# Substitutions in a minibinder against a thiol:disulfide interchange protein

A proline within a Cys-Pro-His-Cys motif is the landmark of this site on the thiol:disulfide interchange protein from Thioalkalivibrio. All structures and binding effects described here are computed, and however plausible, none has been measured.

Target sequence: MKRREFMGALGGAGLLLATGTSLAAEYREGQHYRAIQPPLDTGLEDGKIQVVEIFWYGCPHCYEFEPKVQAWKPGLADDVQFEYLPAPMNDVWALHARVYYTAEKLGVLDEVHQAFYDAIHDQGRQLRSESAILRFINQRGLDADEFRETMRSDAIRQRIVEATEAVQDYGVGGVPTLVVNGEAIVSASMAGGHDEMLEVADYLIERARG

Starting 76-residue minibinder: MKFKLIDFKGLDDDETFEKLKEYTKGMTFEEAKEYFDEFVKKGLGGTYELFTAIMHNLGEEERYKFWEENFERIKQ

Structure prediction before any mutation:
Amino acid sequence: MKRREFMGALGGAGLLLATGTSLAAEYREGQHYRAIQPPLDTGLEDGKIQVVEIFWYGCPHCYEFEPKVQAWKPGLADDVQFEYLPAPMNDVWALHARVYYTAEKLGVLDEVHQAFYDAIHDQGRQLRSESAILRFINQRGLDADEFRETMRSDAIRQRIVEATEAVQDYGVGGVPTLVVNGEAIVSASMAGGHDEMLEVADYLIERARG
Amino acid sequence: MKFKLIDFKGLDDDETFEKLKEYTKGMTFEEAKEYFDEFVKKGLGGTYELFTAIMHNLGEEERYKFWEENFERIKQ
Repeated sequence: MKRREFMGALGGAGLLLATGTSLAAEYREGQHYRAIQPPLDTGLEDGKIQVVEIFWYGCPHCYEFEPKVQAWKPGLADDVQFEYLPAPMNDVWALHARVYYTAEKLGVLDEVHQAFYDAIHDQGRQLRSESAILRFINQRGLDADEFRETMRSDAIRQRIVEATEAVQDYGVGGVPTLVVNGEAIVSASMAGGHDEMLEVADYLIERARG
Repeated sequence: MKFKLIDFKGLDDDETFEKLKEYTKGMTFEEAKEYFDEFVKKGLGGTYELFTAIMHNLGEEERYKFWEENFERIKQ
């Protein structure tokens, strides 16, 4: 919708053509985010937009990012599906990823997710062994025997294999990272901070809608 | 160096962390970096616990700097 006829000769043509510039997106590939080429299939239904946060419980940046994510998530529209991806970059990261997927499978993620972060970053707990983790689970009033059995299961092992492959396919080398719709990767360094990661993600979600 | 290298025989990971947190309390960023460098150089047990203890003692800006400079040096 152009209004160039109202502009006259005093640079009005530029103003009319630029009337939509205040509506233009502000973020650029290679500066604020990186494109994934070729785009990866999300496996979601048509019209759904996936946002994945790649994280590790031991990362202080991820810990600081989490309350911002929690404040941001309720504002997401119904066409957006947010998912956590615990990155199994080495044995301790994989152990922590098993904690995440076990808590998810047992329906106790709300009891475990923030508390595990807090235990590491606020309380200084190392949580680098199964026995330390099971003591933590027991201290939360959860069934540590059930947790241990589930955490050791083939189902959880398979989730770790899938997480490893996903991180490799995304081409991600750091945390926290947002992956939008299998198409773009957002890091704090590219976006300019944790708040900016979420602003860039909002922009990319809107672009994915078309 | 200004600080002693200390031994953690018989301590679990959390006990080692607490001991190192107390010992490194009040170190400057440069002192903490020098102390950490010696643990890494010598391959000492307790290096991960030291890394996290230093992280807990540093102020927010220095904590992120220490993380960025040193995290890749600690392996499982």

Binder helix 4 lies across target Cys59, Pro60 and His61, while helices 1 and 3 meet the target loop from Gly124 to Arg128. Each mutant is made from, and compared with, the parent, meaning the best design so far. All substitutions are in the binder.

## 1. Glu60 to Lys, Glu68 to Ile

On helix 4, Glu60 sits near the like-charged target Glu64, and Glu68 hydrogen-bonds to target His61. The pair is predicted to be strongly deleterious. No reliable binding mode emerges; losing the hydrogen bond may outweigh any relief of repulsion.

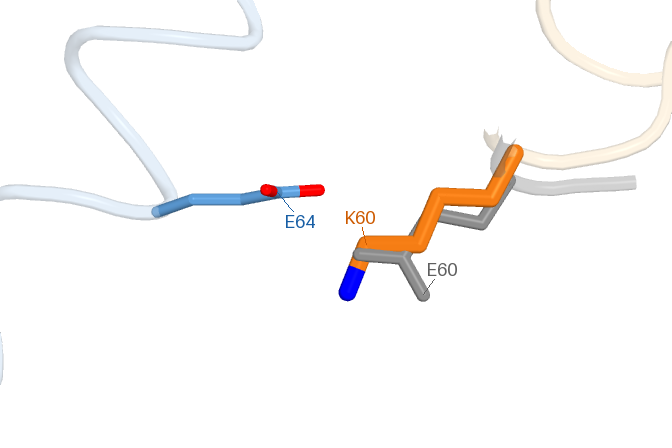
Binder Glu60 to Lys beside target Glu64, with the old side chain gray, the new one orange and target residues blue. These views use one predicted model apiece and draw its polar contacts as dashes; the text counts only contacts that most of the models share.

## 2. Phe17 to Ser, Tyr48 to Asp, Tyr64 to Trp

Phe17 (helix 1) rests against target Gly124 and Gln126, and Tyr48 (helix 3) against target Arg128. Tyr64 (helix 4) covers target Pro60 and His61 and hydrogen-bonds to target Glu64. The calculation heavily disfavors this mutant and cannot place it reliably, perhaps because small polar groups replace two packing rings.

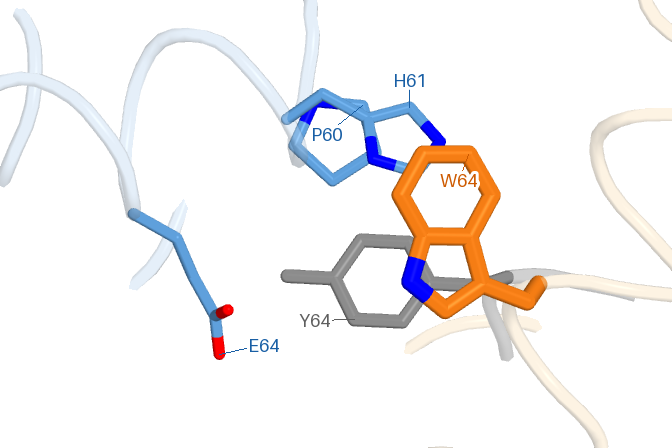
Binder Tyr64 to Trp, overlaid on the parent's pose, with target Pro60, His61 and Glu64.

## 3. Lys42 to Arg, His56 to Trp, Phe71 to Tyr

Lys42 (helix 2) has no lasting target contact, His56 (helix 3) touches target Gly124, and Phe71 (helix 4) meets target Trp56 and Trp93. Together the substitutions are predicted to boost binding, and the mutant becomes the parent.

Binder Trp56 spans target Asp122, Gln123 and Gly124. Tyr71 keeps target Trp93 and hydrogen-bonds to the backbone of target Gly173, while Arg42 stays unengaged. Binder Asp13 and Tyr48 gain packing with target Arg128 and Val92, respectively. Both the broader ring and the added hydroxyl may contribute.

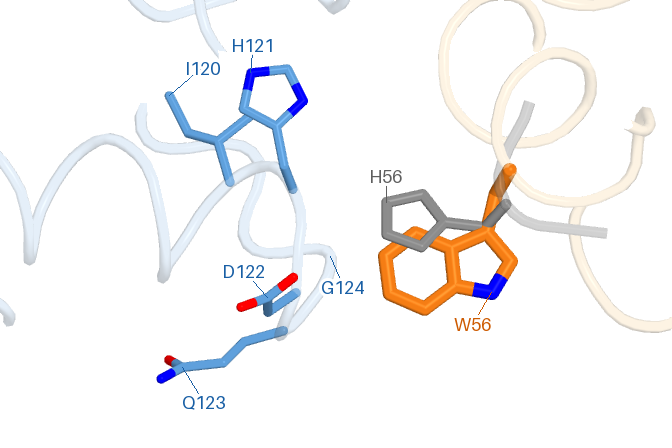
Binder His56 to Trp beside target Ile120 through Gly124.

## 4. Trp56 to Ser

Binder Trp56 covers target Asp122 through Gly124. Serine is predicted to diminish binding sharply, leaving no credible docked arrangement. This lone substitution suggests that the indole's broad surface is an anchor.

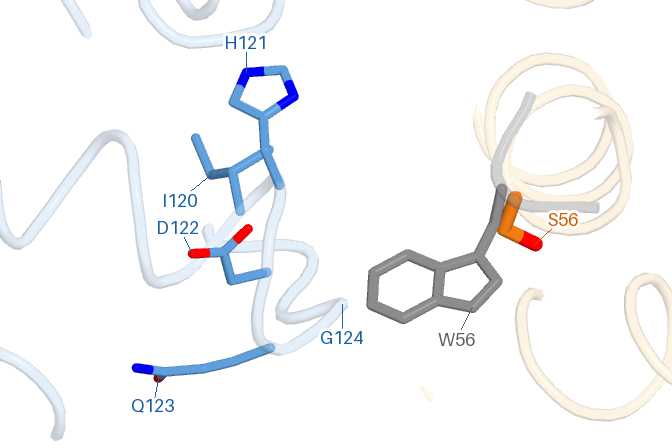
Binder Trp56 to Ser beside target Ile120 through Gly124.

## 5. Met55 to Phe, Trp67 to Val, Tyr71 to Ile

Met55 (helix 3) touches target Pro60, Trp67 (helix 4) covers target Trp56 and Cys59 through His61, and Tyr71 engages target Trp93 and Gly173. The combination is predicted to destabilize the complex severely. Placement becomes uncertain, possibly because short, branched side chains cannot fill the space of the rings.

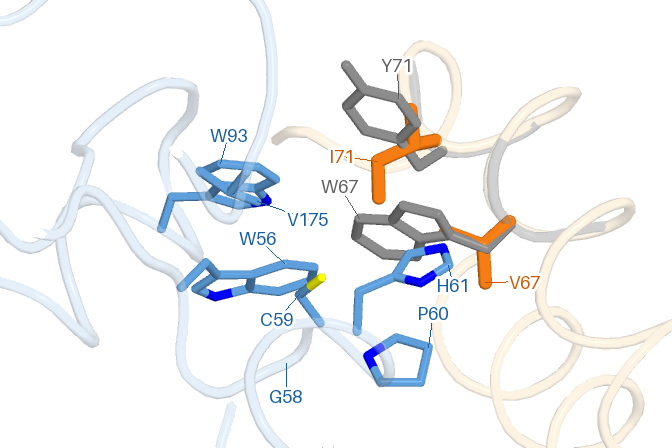
Binder Trp67 to Val and Tyr71 to Ile, overlaid on the parent's pose, near target Trp56, Pro60 and Trp93.

## 6. Met55 to Phe, Trp56 to Ser

These binder neighbors contact target Pro60 and Asp122 through Gly124, respectively. The mutant is strongly disfavored by the calculation and finds no dependable orientation. The serine does this by itself, so phenylalanine's effect remains unknown.

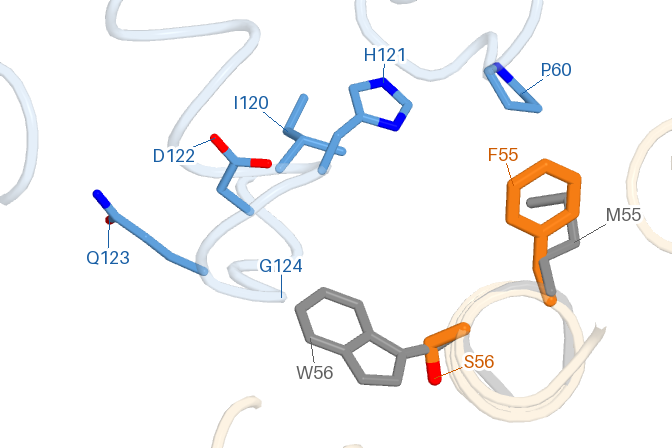
Binder Trp56 to Ser and Met55 to Phe, overlaid on the parent's pose, with target Pro60 and Ile120 through Gly124.

## 7. Trp56 to His, Tyr71 to Phe

Binder Trp56, against target Asp122 through Gly124, and Tyr71, against target Trp93 and Gly173, revert to their starting identities. This is predicted to be highly deleterious. Histidine only grazes target His121, Asp122 and Gly124, phenylalanine holds no consistent contact, and binder Asp13 loses its packing with target Arg128. The retained Arg42 therefore seems insufficient to explain the earlier gain.

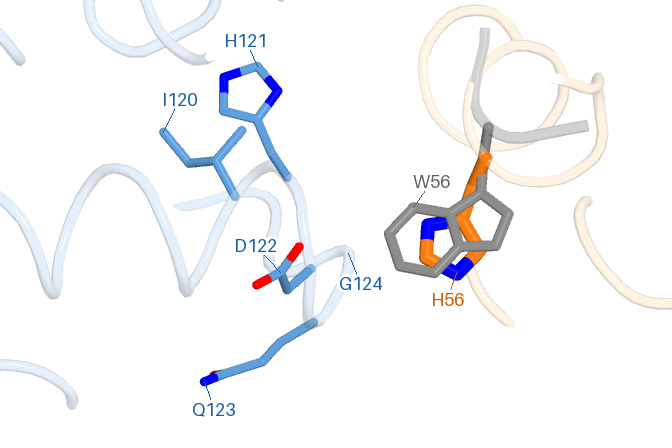
Binder Trp56 to His beside target Ile120 through Gly124.

## 8. Tyr48 to Asn, Met55 to Phe, Tyr71 to Ile

Tyr48 lies against target Val92 and Arg128, Met55 against target Pro60, and Tyr71 against target Trp93 and Gly173. Replacing all three is predicted to diminish binding greatly. No convincing complex forms, plausibly because two aromatic surfaces and a hydrogen bond disappear together.

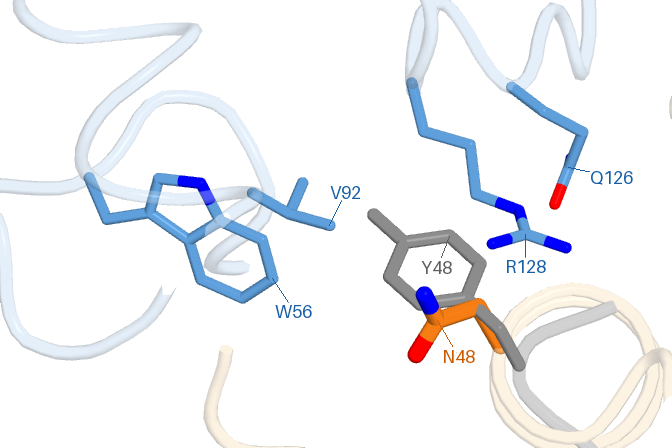
Binder Tyr48 to Asn, overlaid on the parent's pose, near target Val92 and Arg128.

## 9. Phe17 to Thr, Tyr48 to Leu, Thr52 to Asn

Phe17 contacts target Gly124 and Gln126, Tyr48 meets target Val92 and Arg128, and Thr52 (helix 3) hydrogen-bonds to target Gln126. The calculation strongly disfavors the mutant. Its position is unresolved, which may reflect disturbing several holds on one target loop.

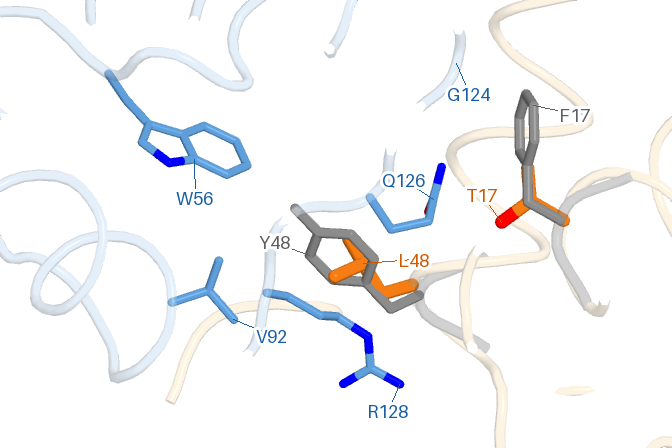
Binder Tyr48 to Leu and Phe17 to Thr, overlaid on the parent's pose, near target Val92, Gly124, Gln126 and Arg128.

## 10. Phe39 to Tyr, Trp67 to Tyr

Phe39 (helix 2) makes no persistent target contact, whereas Trp67 covers target Trp56, Cys59, Pro60 and His61. The pair is predicted to stabilize the complex and is carried forward. Tyr67 keeps the same partners and Tyr39 gains none, so the contacts do not explain the improvement.

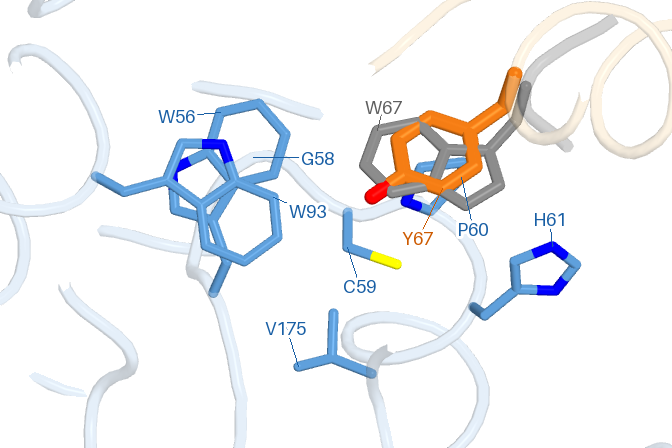
Binder Trp67 to Tyr near target Trp56, Cys59, Pro60 and His61.

## 11. Ile74 to Leu

Ile74, in the binder's terminal loop, brushes target Trp56 and Asn90. Leucine is predicted to be deleterious. Only the light contact with target Asn90 remains, suggesting that side-chain shape matters even at this edge.

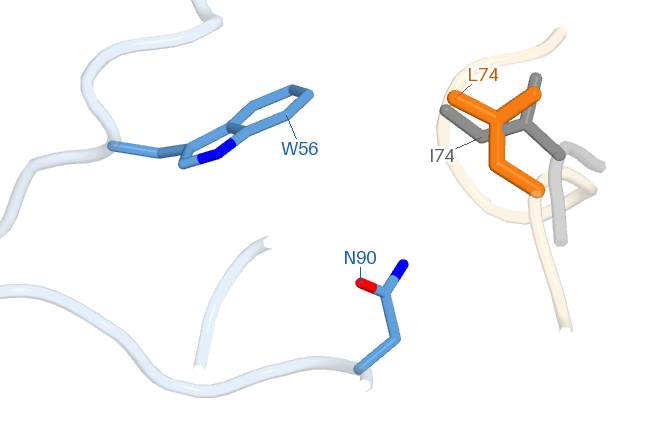
Binder Ile74 to Leu with target Trp56 and Asn90.

## 12. Phe17 to Asn, Tyr67 to Lys

Phe17 meets target Gly124 and Gln126; Tyr67 covers target Trp56 and Cys59 through His61. These substitutions are predicted to destabilize the complex greatly. Asn17 retains only target Gln126, and Lys67 has no stable partner.

The binder shifts, its Asp12 reaching target Ser131 and Ala132. Its Asp13 and Glu49 lose their salt bridges to target Arg128, and its Tyr48 leaves target Val92. The two replaced rings probably help hold the original orientation.

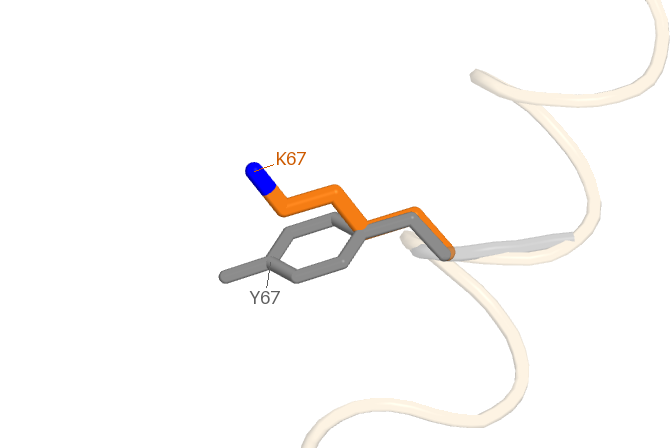
Binder Tyr67 to Lys, with the parent overlaid on the mutant's pose.

## 13. Glu60 to Thr

Binder Glu60 lies close to target Glu64, another acid. Threonine is predicted to be neutral, and the parent is kept. The new residue has no regular target contact, so the repulsion it removes seems to cost little.

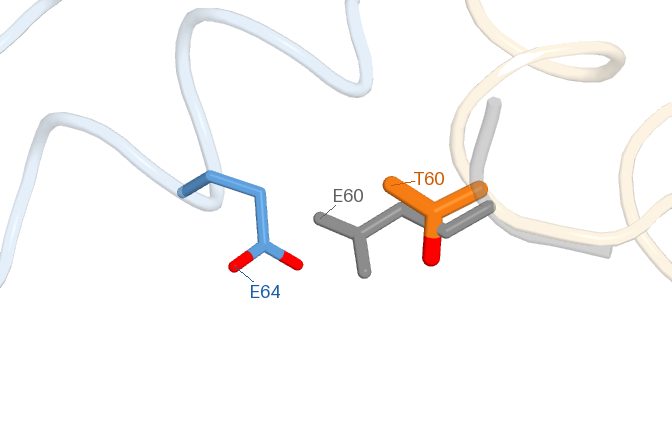
Binder Glu60 to Thr with target Glu64.

## 14. Asp13 to Glu, Tyr64 to Leu

Asp13 (helix 1) touches target Gln126 and forms a salt bridge with target Arg128; Tyr64 engages target Pro60, His61 and Glu64. The calculation neither favors nor disfavors the pair, which is not retained.

Glu13 trades the salt bridge for hydrogen bonds to the target backbone from Leu127 through Ser129 and to that serine's side chain. Leu64 keeps the packing but loses the hydrogen bond, while binder Arg63 forms a salt bridge with target Glu64. Gains and losses may cancel.

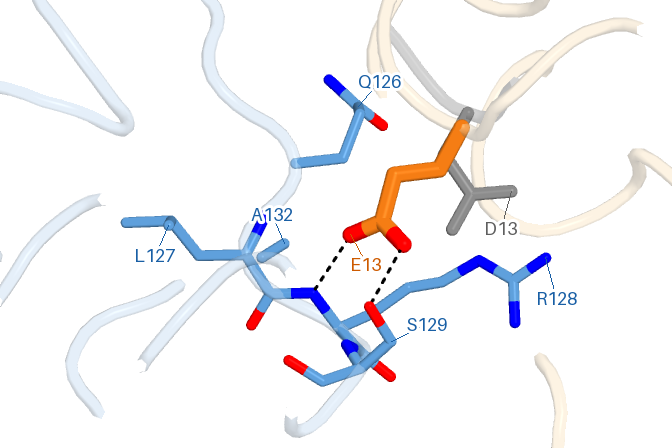
Binder Asp13 to Glu beside target Gln126 through Ser129.

## 15. Trp56 to Met

Binder Trp56 stretches over target Asp122, Gln123 and Gly124. Methionine is predicted to diminish binding. It reaches only the glycine, suggesting that a flexible hydrophobic chain cannot fully replace a wide, flat ring.

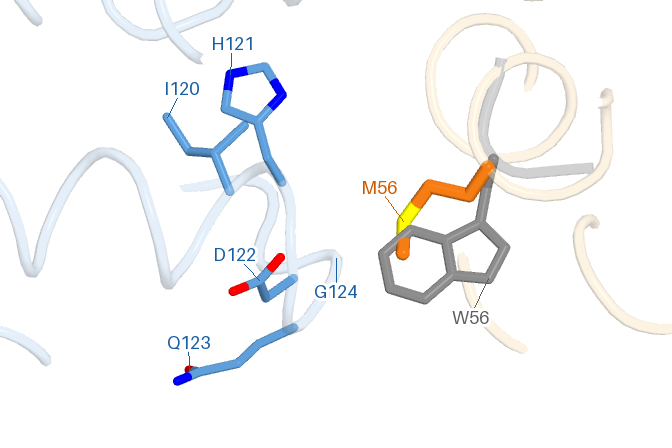
Binder Trp56 to Met beside target Ile120 through Gly124.

## 16. Phe17 to Gln, Tyr48 to Gln, Gln76 to Ile

Phe17 contacts target Gly124 and Gln126, Tyr48 target Val92 and Arg128, and the terminal Gln76 target Asp91 and Val92. A strongly deleterious effect is predicted, with no trustworthy binding geometry. As in mutants 2 and 9, losing both rings is a likely cause.

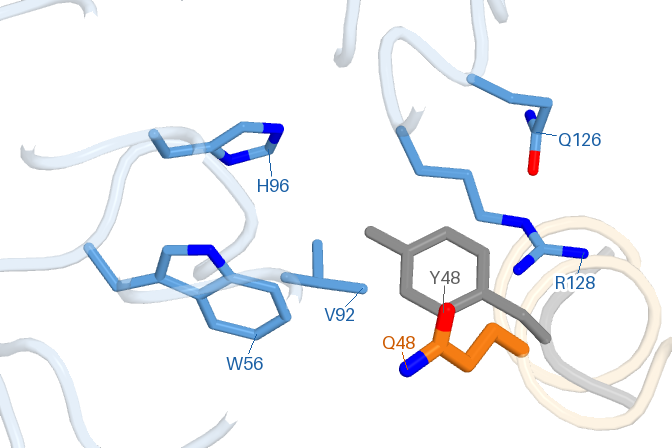
Binder Tyr48 to Gln, overlaid on the parent's pose, near target Val92, His96 and Arg128.

## 17. Trp56 to His, Tyr64 to Leu, Gln76 to Tyr

Binder Trp56 covers target Asp122 through Gly124, Tyr64 engages target Pro60, His61 and Glu64, and Gln76 touches target Asp91 and Val92. This mutant is heavily disfavored by the calculation.

His56 hydrogen-bonds to the backbone of target Ile120 and meets target His121, Asp122 and Gly124. Leu64 keeps its neighbors without the hydrogen bond, and Tyr76 reaches target Trp56, Asn90, Val92 and Trp93. The new contacts apparently cannot offset losing the indole and some packing by binder Asp13, Tyr48 and Tyr71.

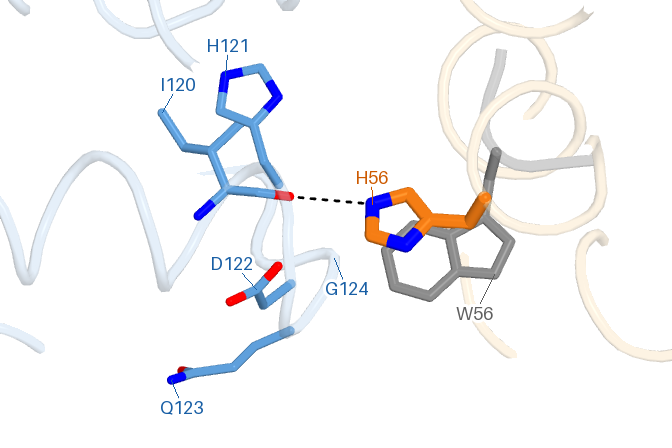
Binder Trp56 to His beside target Ile120 through Gly124.

## 18. Glu68 to Asp

Binder Glu68 hydrogen-bonds to target His61. Shortening it is predicted to be beneficial, and the substitution is kept. Asp68 preserves the bond and also nestles against the histidine; the shorter acid may hold this interaction with less loss of flexibility.

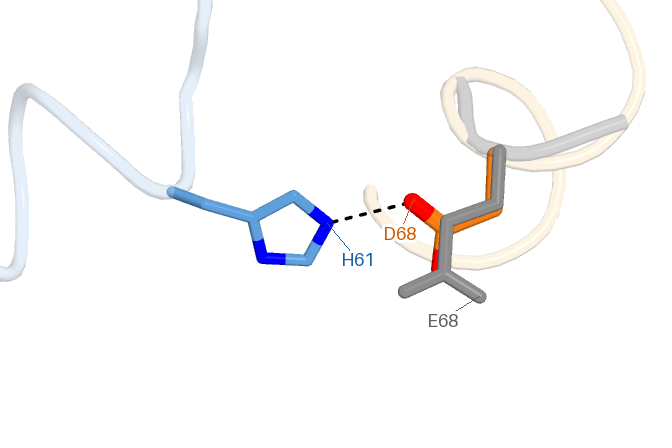
Binder Glu68 to Asp with target His61.

## The final design and the target's preferences

Mutant 18 is the best overall and is predicted to bind far better than the starting design. It carries Phe39 to Tyr, Lys42 to Arg, His56 to Trp, Trp67 to Tyr, Glu68 to Asp and Phe71 to Tyr.

Final sequence: MKFKLIDFKGLDDDETFEKLKEYTKGMTFEEAKEYFDEYVKRGLGGTYELFTAIMWNLGEEERYKFYDENYERIKQ

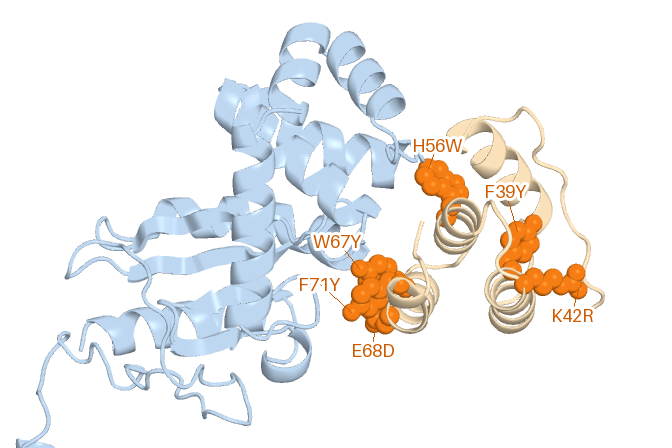
The final complex, with the target pale blue, the binder pale orange and side chains that differ from the start as orange spheres.

The predictions most clearly favor tryptophan at binder position 56, across target Asp122 through Gly124, and aspartate at 68, beside target His61. They also prefer isoleucine to leucine at binder position 74. Evidence from combined substitutions supports tyrosine at 67 over the target's cysteine motif, tyrosine at 71 by target Trp93 and Gly173, and aromatic rings at 17 and 48 along the loop bearing target Gln126 and Arg128. Binder Asp13, Asp14, Glu49 and Thr52 supply that loop's polar partners.

Binder position 60 tolerates threonine, and positions 13 and 64 jointly accept glutamate and leucine. The calculations argue against replacing the rings at binder positions 17, 48, 56, 67 and 71 with small, aliphatic or charged side chains, though only position 56 is tested alone.